The starting design is a 72-residue helical minibinder, and its target is a response regulatory domain-containing protein from an Acidobacteriota bacterium.

Target sequence: MNLARSAPTLLASAPGAIKASASEIDIRSIPVTRILIVDDNPAVRRYLRAILEQQESWKVCGEARTGAEALHQVLEATPDLVVLDYQMPDLNGVDVARQIAEMFPKLPILMVTLHLSTQLSEAAREAGVRGACAKQDIGSVVEAVDLLLHDKTYFPMNSTAPSA

Starting design: SLSPEEKEKKFMVVIAQAMGEVHEFVKKNKETMTKEELREQGKKIAEKHGKQLEDTEDFVKSVLQFNEFMIN

This is the structural model for those sequences.
Amino acid sequence: MNLARSAPTLLASAPGAIKASASEIDIRSIPVTRILIVDDNPAVRRYLRAILEQQESWKVCGEARTGAEALHQVLEATPDLVVLDYQMPDLNGVDVARQIAEMFPKLPILMVTLHLSTQLSEAAREAGVRGACAKQDIGSVVEAVDLLLHDKTYFPMNSTAPSA
Amino acid sequence: SLSPEEKEKKFMVVIAQAMGEVHEFVKKNKETMTKEELREQGKKIAEKHGKQLEDTEDFVKSVLQFNEFMIN
């Protein structure tokens, strides 16, 4: 104990101070994953924001209610991942995804849709979508986002891996 | 004593819990219960979780809107 107050404190009883200083610098630069939510239903957007932002390093950087707003927000908010509804008032999500993938081929897109069929899942994959999730399984969105952020896909179709 | 930021974080945790419970309840019971029975349960879920919050009007409204989405 004696060393901290009456002796040089450079090697004080808090070695964590040295590690904490280096760690604090690294922690201050920890990247925040920025997620765009696209869905025309405000309750769905609120739920998605709530479950996604429970992850410490994830932040919803924007919300969009239409396909046109989604395309605008991808440019303005520069997200790291897009959660994209299929059924929107102006454009369907497959067409929006195709346009996003043309502009940003590496930007992962998770489609969340009321009705997920094999046909829709295949169309989404062809458009550049990296994962698809039915809205009745919306609680799985956190797992799906995590997989997509690690360069994996999420297509939970009948225990079959639809990787074609 | 809670800061505005801490209040918002608590709201988001509680609303995720409530909406998550709604999601699971509706998913399990949609084919065996009427929509009115599902609405009544959604109200109970919203009220139960709302007890954790000081201002519940926006919270209850949001949970019930989500319940309607899940039912339909």

All structures and binding outcomes here are computed; none is measured.

The binder rests its first and third helices on the target. From helix 1, F11 and I15 lie against the target's R46, M12 against R49 and A50, A16 against A50, and M19 against Y47. Farther along, H23 hydrogen-bonds to the backbone of the target's Q136 and touches I138, while K27 forms a salt bridge with the target's D137. From helix 3, D58 forms a salt bridge and S62 a hydrogen bond with the target's R46. F66 covers the target's A43 and Y47, and F69 sits among its V44, L114 and K135.

Each candidate makes replacements in the working design, the best binder so far, and is compared with it.

The first candidate, M19V, is predicted to bind the target far worse. Methionine reaches the target's Y47, whereas with valine the binder has no reliable placement. A short, beta-branched side chain may both fall short of the ring and suit the helix poorly.

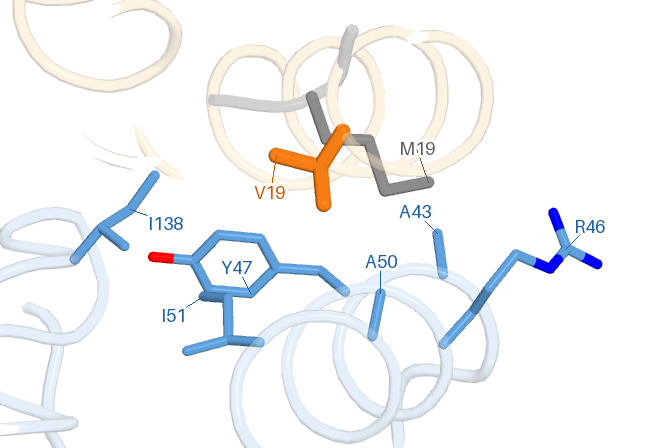
M19V near the target's A43, R46 and Y47, with the old side chain gray, the new one orange and target residues blue. Throughout, dashed lines are the polar contacts of just the one model drawn; the text counts only contacts that most of the models share.

Versus the working design, M19L also binds far worse in the prediction, and no dependable complex emerges. Leucine is hydrophobic and comfortable in helices, so the contact with the target's Y47 probably depends on methionine's slender, flexible shape.

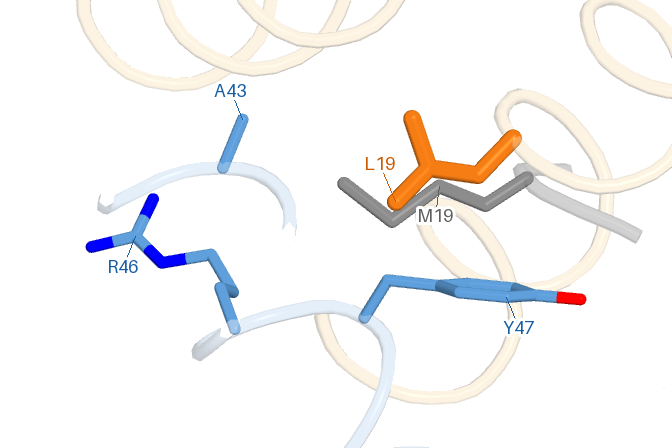
M19L beside the target's A43, R46 and Y47.

The thing to know about A16R, M19L, D58E and F66M together is that they greatly weaken the predicted interaction. The binder's position becomes uncertain. M19L does that much alone, so we learn little about the other three replacements.

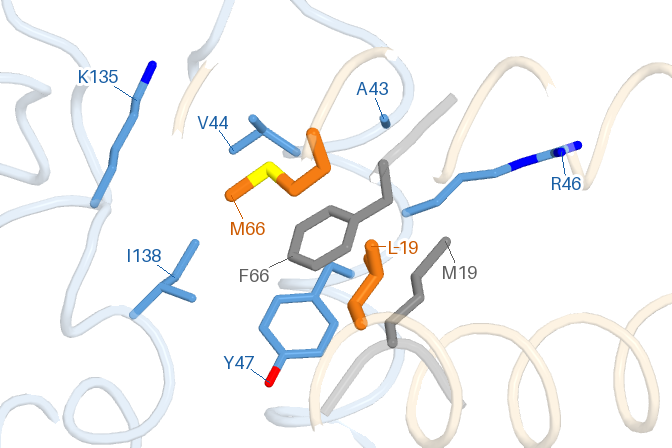
F66M and M19L with the target's A43, V44, R46 and Y47.

Per the model, binding after F11M, I15M, F66W and F69H moves sharply downward. The original residues pack along the target from R46 and Y47 to L114 and K135. With all four changed and no trustworthy arrangement to inspect, the loss cannot be assigned to any one.

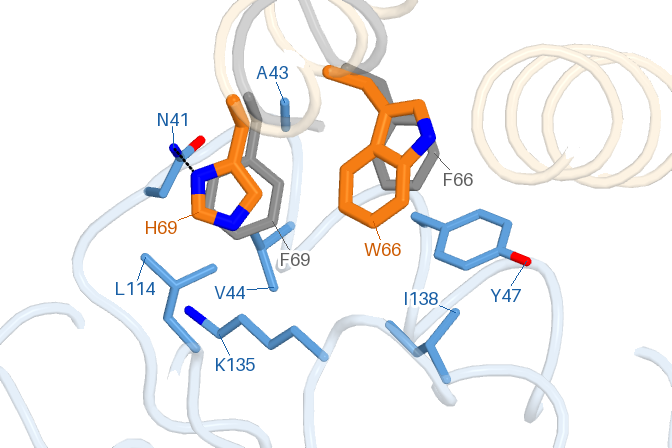
F69H and F66W with the target's V44, Y47, L114 and K135.

In this binder, combining A16E, H23M, K27Q and F66M greatly reduces predicted binding. No clear binding mode remains. Methionine cannot reproduce histidine's hydrogen bond to the target's Q136, and glutamine lacks the charge to pair with its D137, though either of the other replacements could also matter.

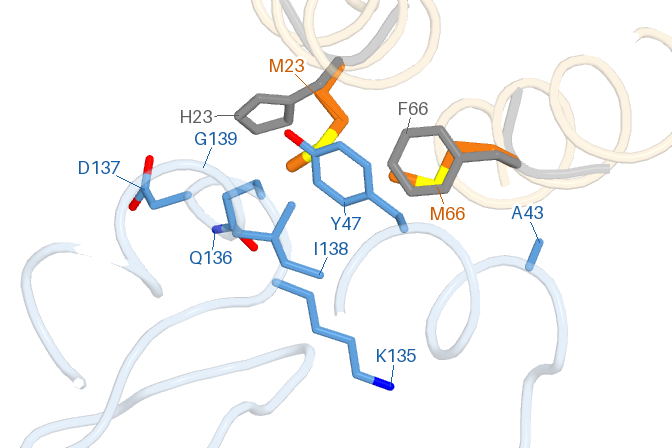
H23M and F66M laid onto the earlier design's pose, near the target's Y47, Q136, D137 and I138.

Here's the deal with D58N: it is expected to bind far worse. Asparagine keeps roughly the shape of aspartate but loses the charge that pairs with the target's R46, and the model cannot place the binder with assurance. That salt bridge looks like an anchor.

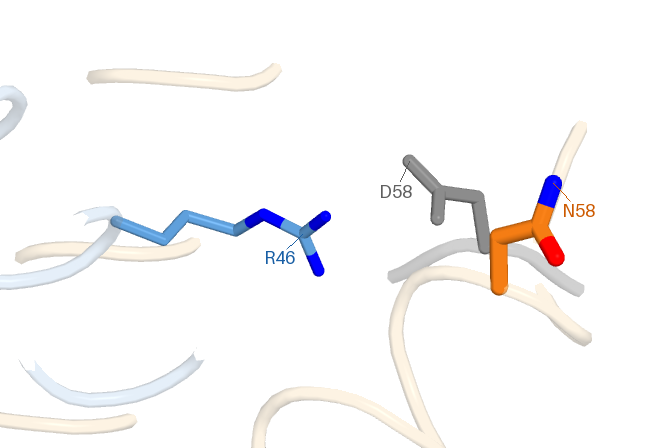
D58N beside the target's R46.

Versus the working design, still the starting sequence, F69Y is predicted to bind better. Both rings sit against the target's V44, L114 and K135, so the contacts do not explain the gain, although a hydroxyl may suit this partly polar site. Y69 is carried forward.

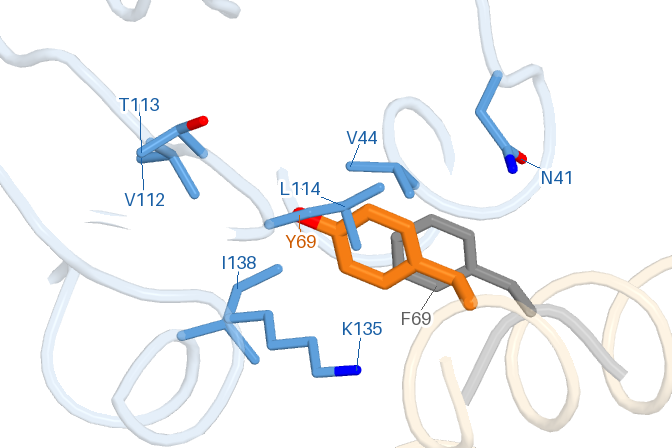
F69Y among the target's N41, V44, L114 and K135.

The thing to know about M12Q is that it strengthens the modelled interaction. Methionine lies against the target's R49 and A50; glutamine keeps the R49 contact and hydrogen-bonds to the target's E53. An amide plausibly serves better between charged neighbours, and Q12 joins the working design.

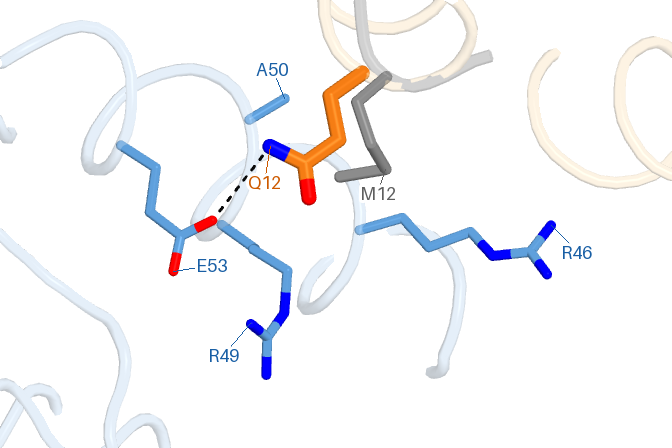
M12Q with the target's R49, A50 and E53.

Per the model, binding after A16I moves downward. In the working design, alanine only grazes the target, while isoleucine presses against its A50, I51 and Q54, and further contacts appear along helix 1. Those additions do not explain a loss; perhaps the extra bulk strains the fit. A16 stays.

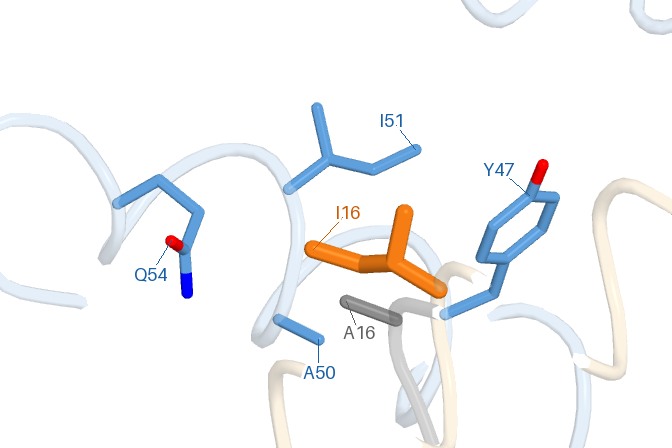
A16I facing the target's Y47, A50, I51 and Q54.

In this binder, M19Q reduces predicted binding severely. Methionine now touches the target's A43 and Y47, and with glutamine the complex is poorly defined. The same exchange helps at position 12, but position 19 seems to need a side chain that is nonpolar as well as unbranched.

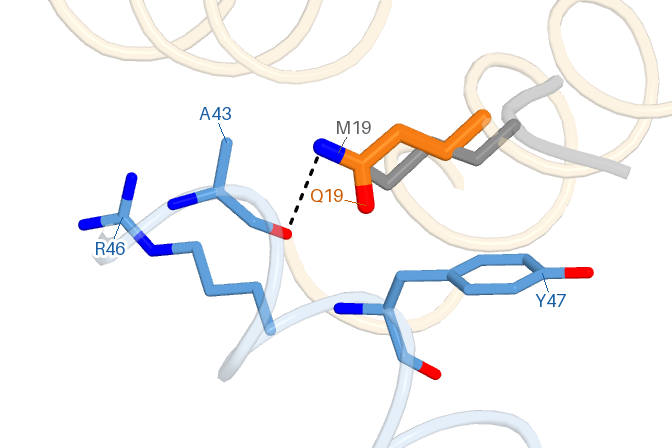
M19Q near the target's A43, R46 and Y47.

The reversal Y69F is expected to bind the target worse. Phenylalanine keeps the packing against the target's V44 and K135, and a backbone hydrogen bond to K135, but loses touch with L114. The hydroxyl may help seat the ring, and tyrosine is retained.

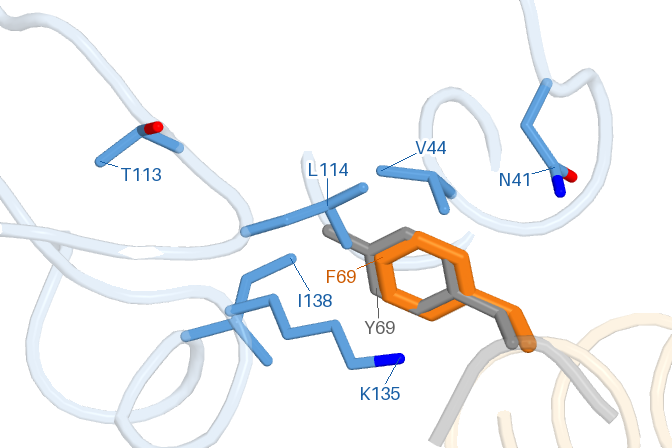
Y69F among the target's V44, L114 and K135.

Versus the working design, a candidate with F11Y, D58Y, S62G and M70Q binds far worse in the computation. It has no convincing docked position. M70 only brushes the target, so losing the salt bridge and hydrogen bond to the target's R46 is a likelier cause, though nothing here isolates it.

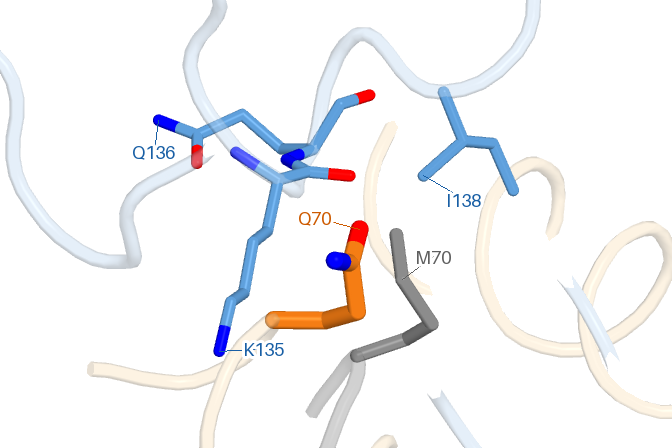
M70Q beside the target's K135, Q136 and I138.

Taken together, F11L, Q12S, I15M and M70L greatly weaken the predicted interaction. L11 scarcely reaches the target's R46, S12 lacks the hydrogen bond to its E53, and Y69 slips off its L114. M15 gains packing against the target's R46 and A50, apparently too little to compensate.

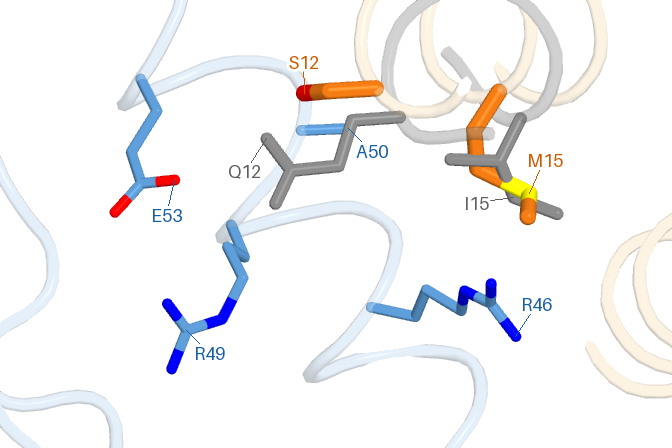
Q12S and I15M with the target's R46, R49, A50 and E53.

Per the model, binding after K7R, R39Y, Q65E and M70F moves upward. Binder positions 7 and 39 make no lasting target contact before or after. E65 keeps the target's A43 but gives up P42, and F70 lies against the target's K135, which methionine only skims. Elsewhere, M19 gains contact with the target's R46, and H23 and K27 add hydrogen bonds to the backbone of its K135 and Q136, respectively. A firmer hold on that loop may explain the gain, but the credit belongs to the set, and all four replacements are carried forward.

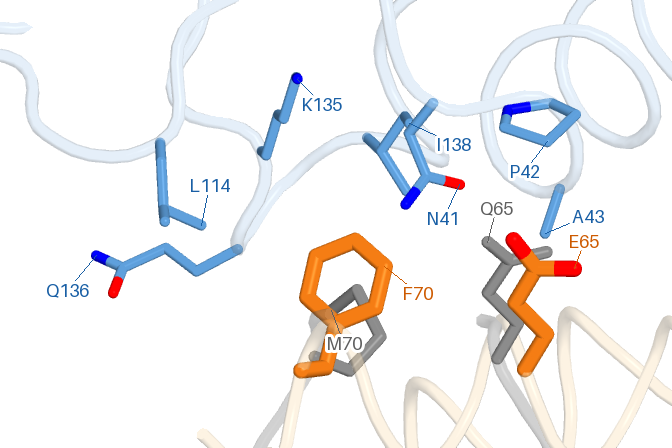
Q65E and M70F with the target's P42, A43, K135 and Q136.

In this binder, F66V sharply reduces computed binding. Valine still touches the target's A43, V44 and Y47, and F70 gains loop contacts. However, I15 and M19 come away from the target's R46, and H23 loses its bond to the target's K135. The large ring may set how both helices sit.

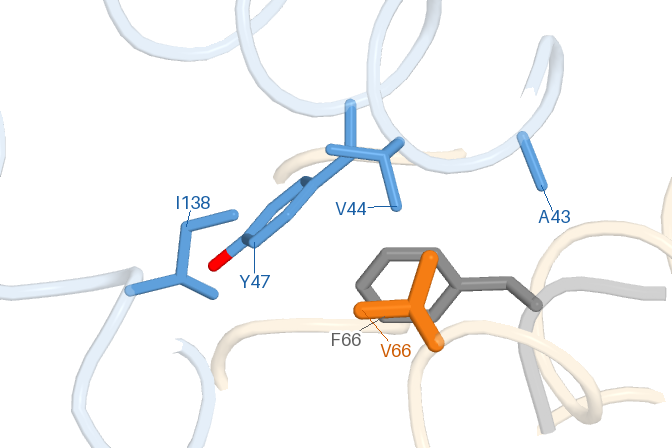
F66V over the target's A43, V44 and Y47.

Here's the deal with the H23N, S62Y, E65L and F66Y candidate: it is predicted to bind worse. Y66 keeps its neighbours, L65 adds the target's P42, and E8 gains a salt bridge with its R46. But Y62 trades a hydrogen bond to that arginine for packing, I15 and M19 leave it, and positions 23 and 27 lose their hydrogen bonds to the target's loop. The losses seem to outweigh the gains.

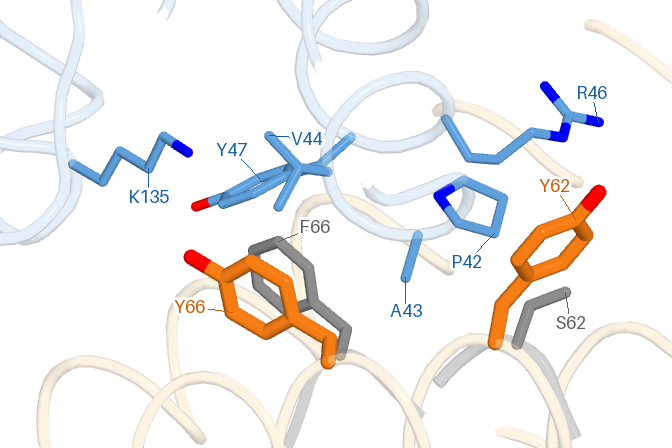
F66Y and S62Y with the target's P42, A43, R46 and Y47.

Versus the working design, E65F is predicted to bind far worse. Glutamate rests against the target's A43; with phenylalanine, the binder's placement is unreliable. A rigid ring may be too bulky where glutamine and glutamate both fit.

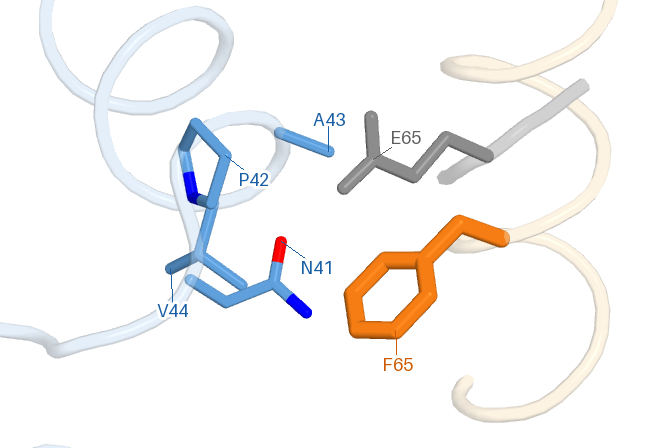
E65F near the target's N41, P42, A43 and V44.

The thing to know about I15G is that it drastically weakens the modelled interaction. Isoleucine leans on the target's R46, and with glycine no well-defined complex remains. Removing the side chain probably costs both packing and helix stability.

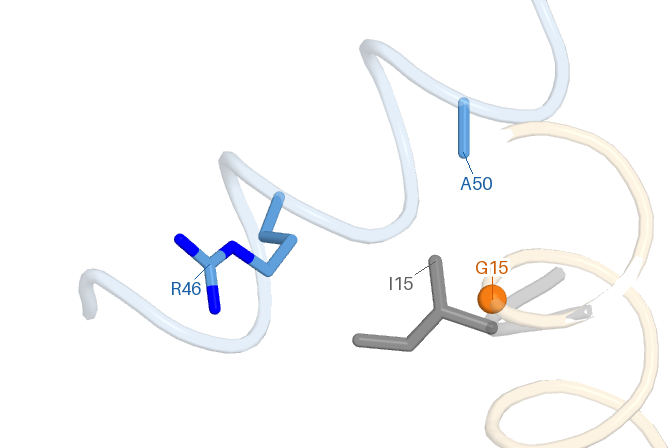
I15G laid onto the earlier design's pose, beside the target's R46 and A50.

The best design overall carries K7R, M12Q, R39Y, Q65E, F69Y and M70F. It is predicted to bind far better than the start, with a confidently modelled interface.

Final design: SLSPEEREKKFQVVIAQAMGEVHEFVKKNKETMTKEELYEQGKKIAEKHGKQLEDTEDFVKSVLEFNEYFIN

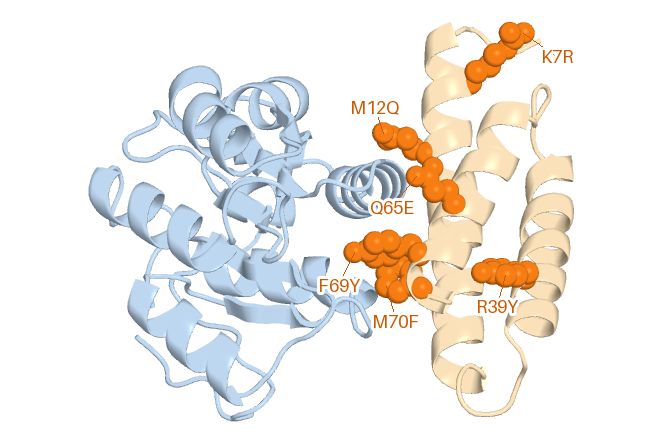
The whole final complex, with the target pale blue, the binder pale orange and side chains that differ from the start as orange spheres.

The predictions favor a binder that surrounds the target's R46 with a negative charge at position 58, a small hydrogen-bonding residue at 62, and hydrophobic support from F11 and I15. Over the target's A43 and Y47, they favor methionine at 19 and phenylalanine at 66. Glutamine at 12 reaches the target's E53, and tyrosine at 69 fits among its N41, V44, L114 and K135, hydrogen-bonding to that lysine in the final design. The binder's H23, K27 and F70 hold the target's stretch from K135 to I138, although these positions are tested only in combinations. The predictions disfavor branched or polar residues at 19, loss of charge at 58, glycine at 15, valine at 66, and added bulk such as isoleucine at 16 or phenylalanine at 65.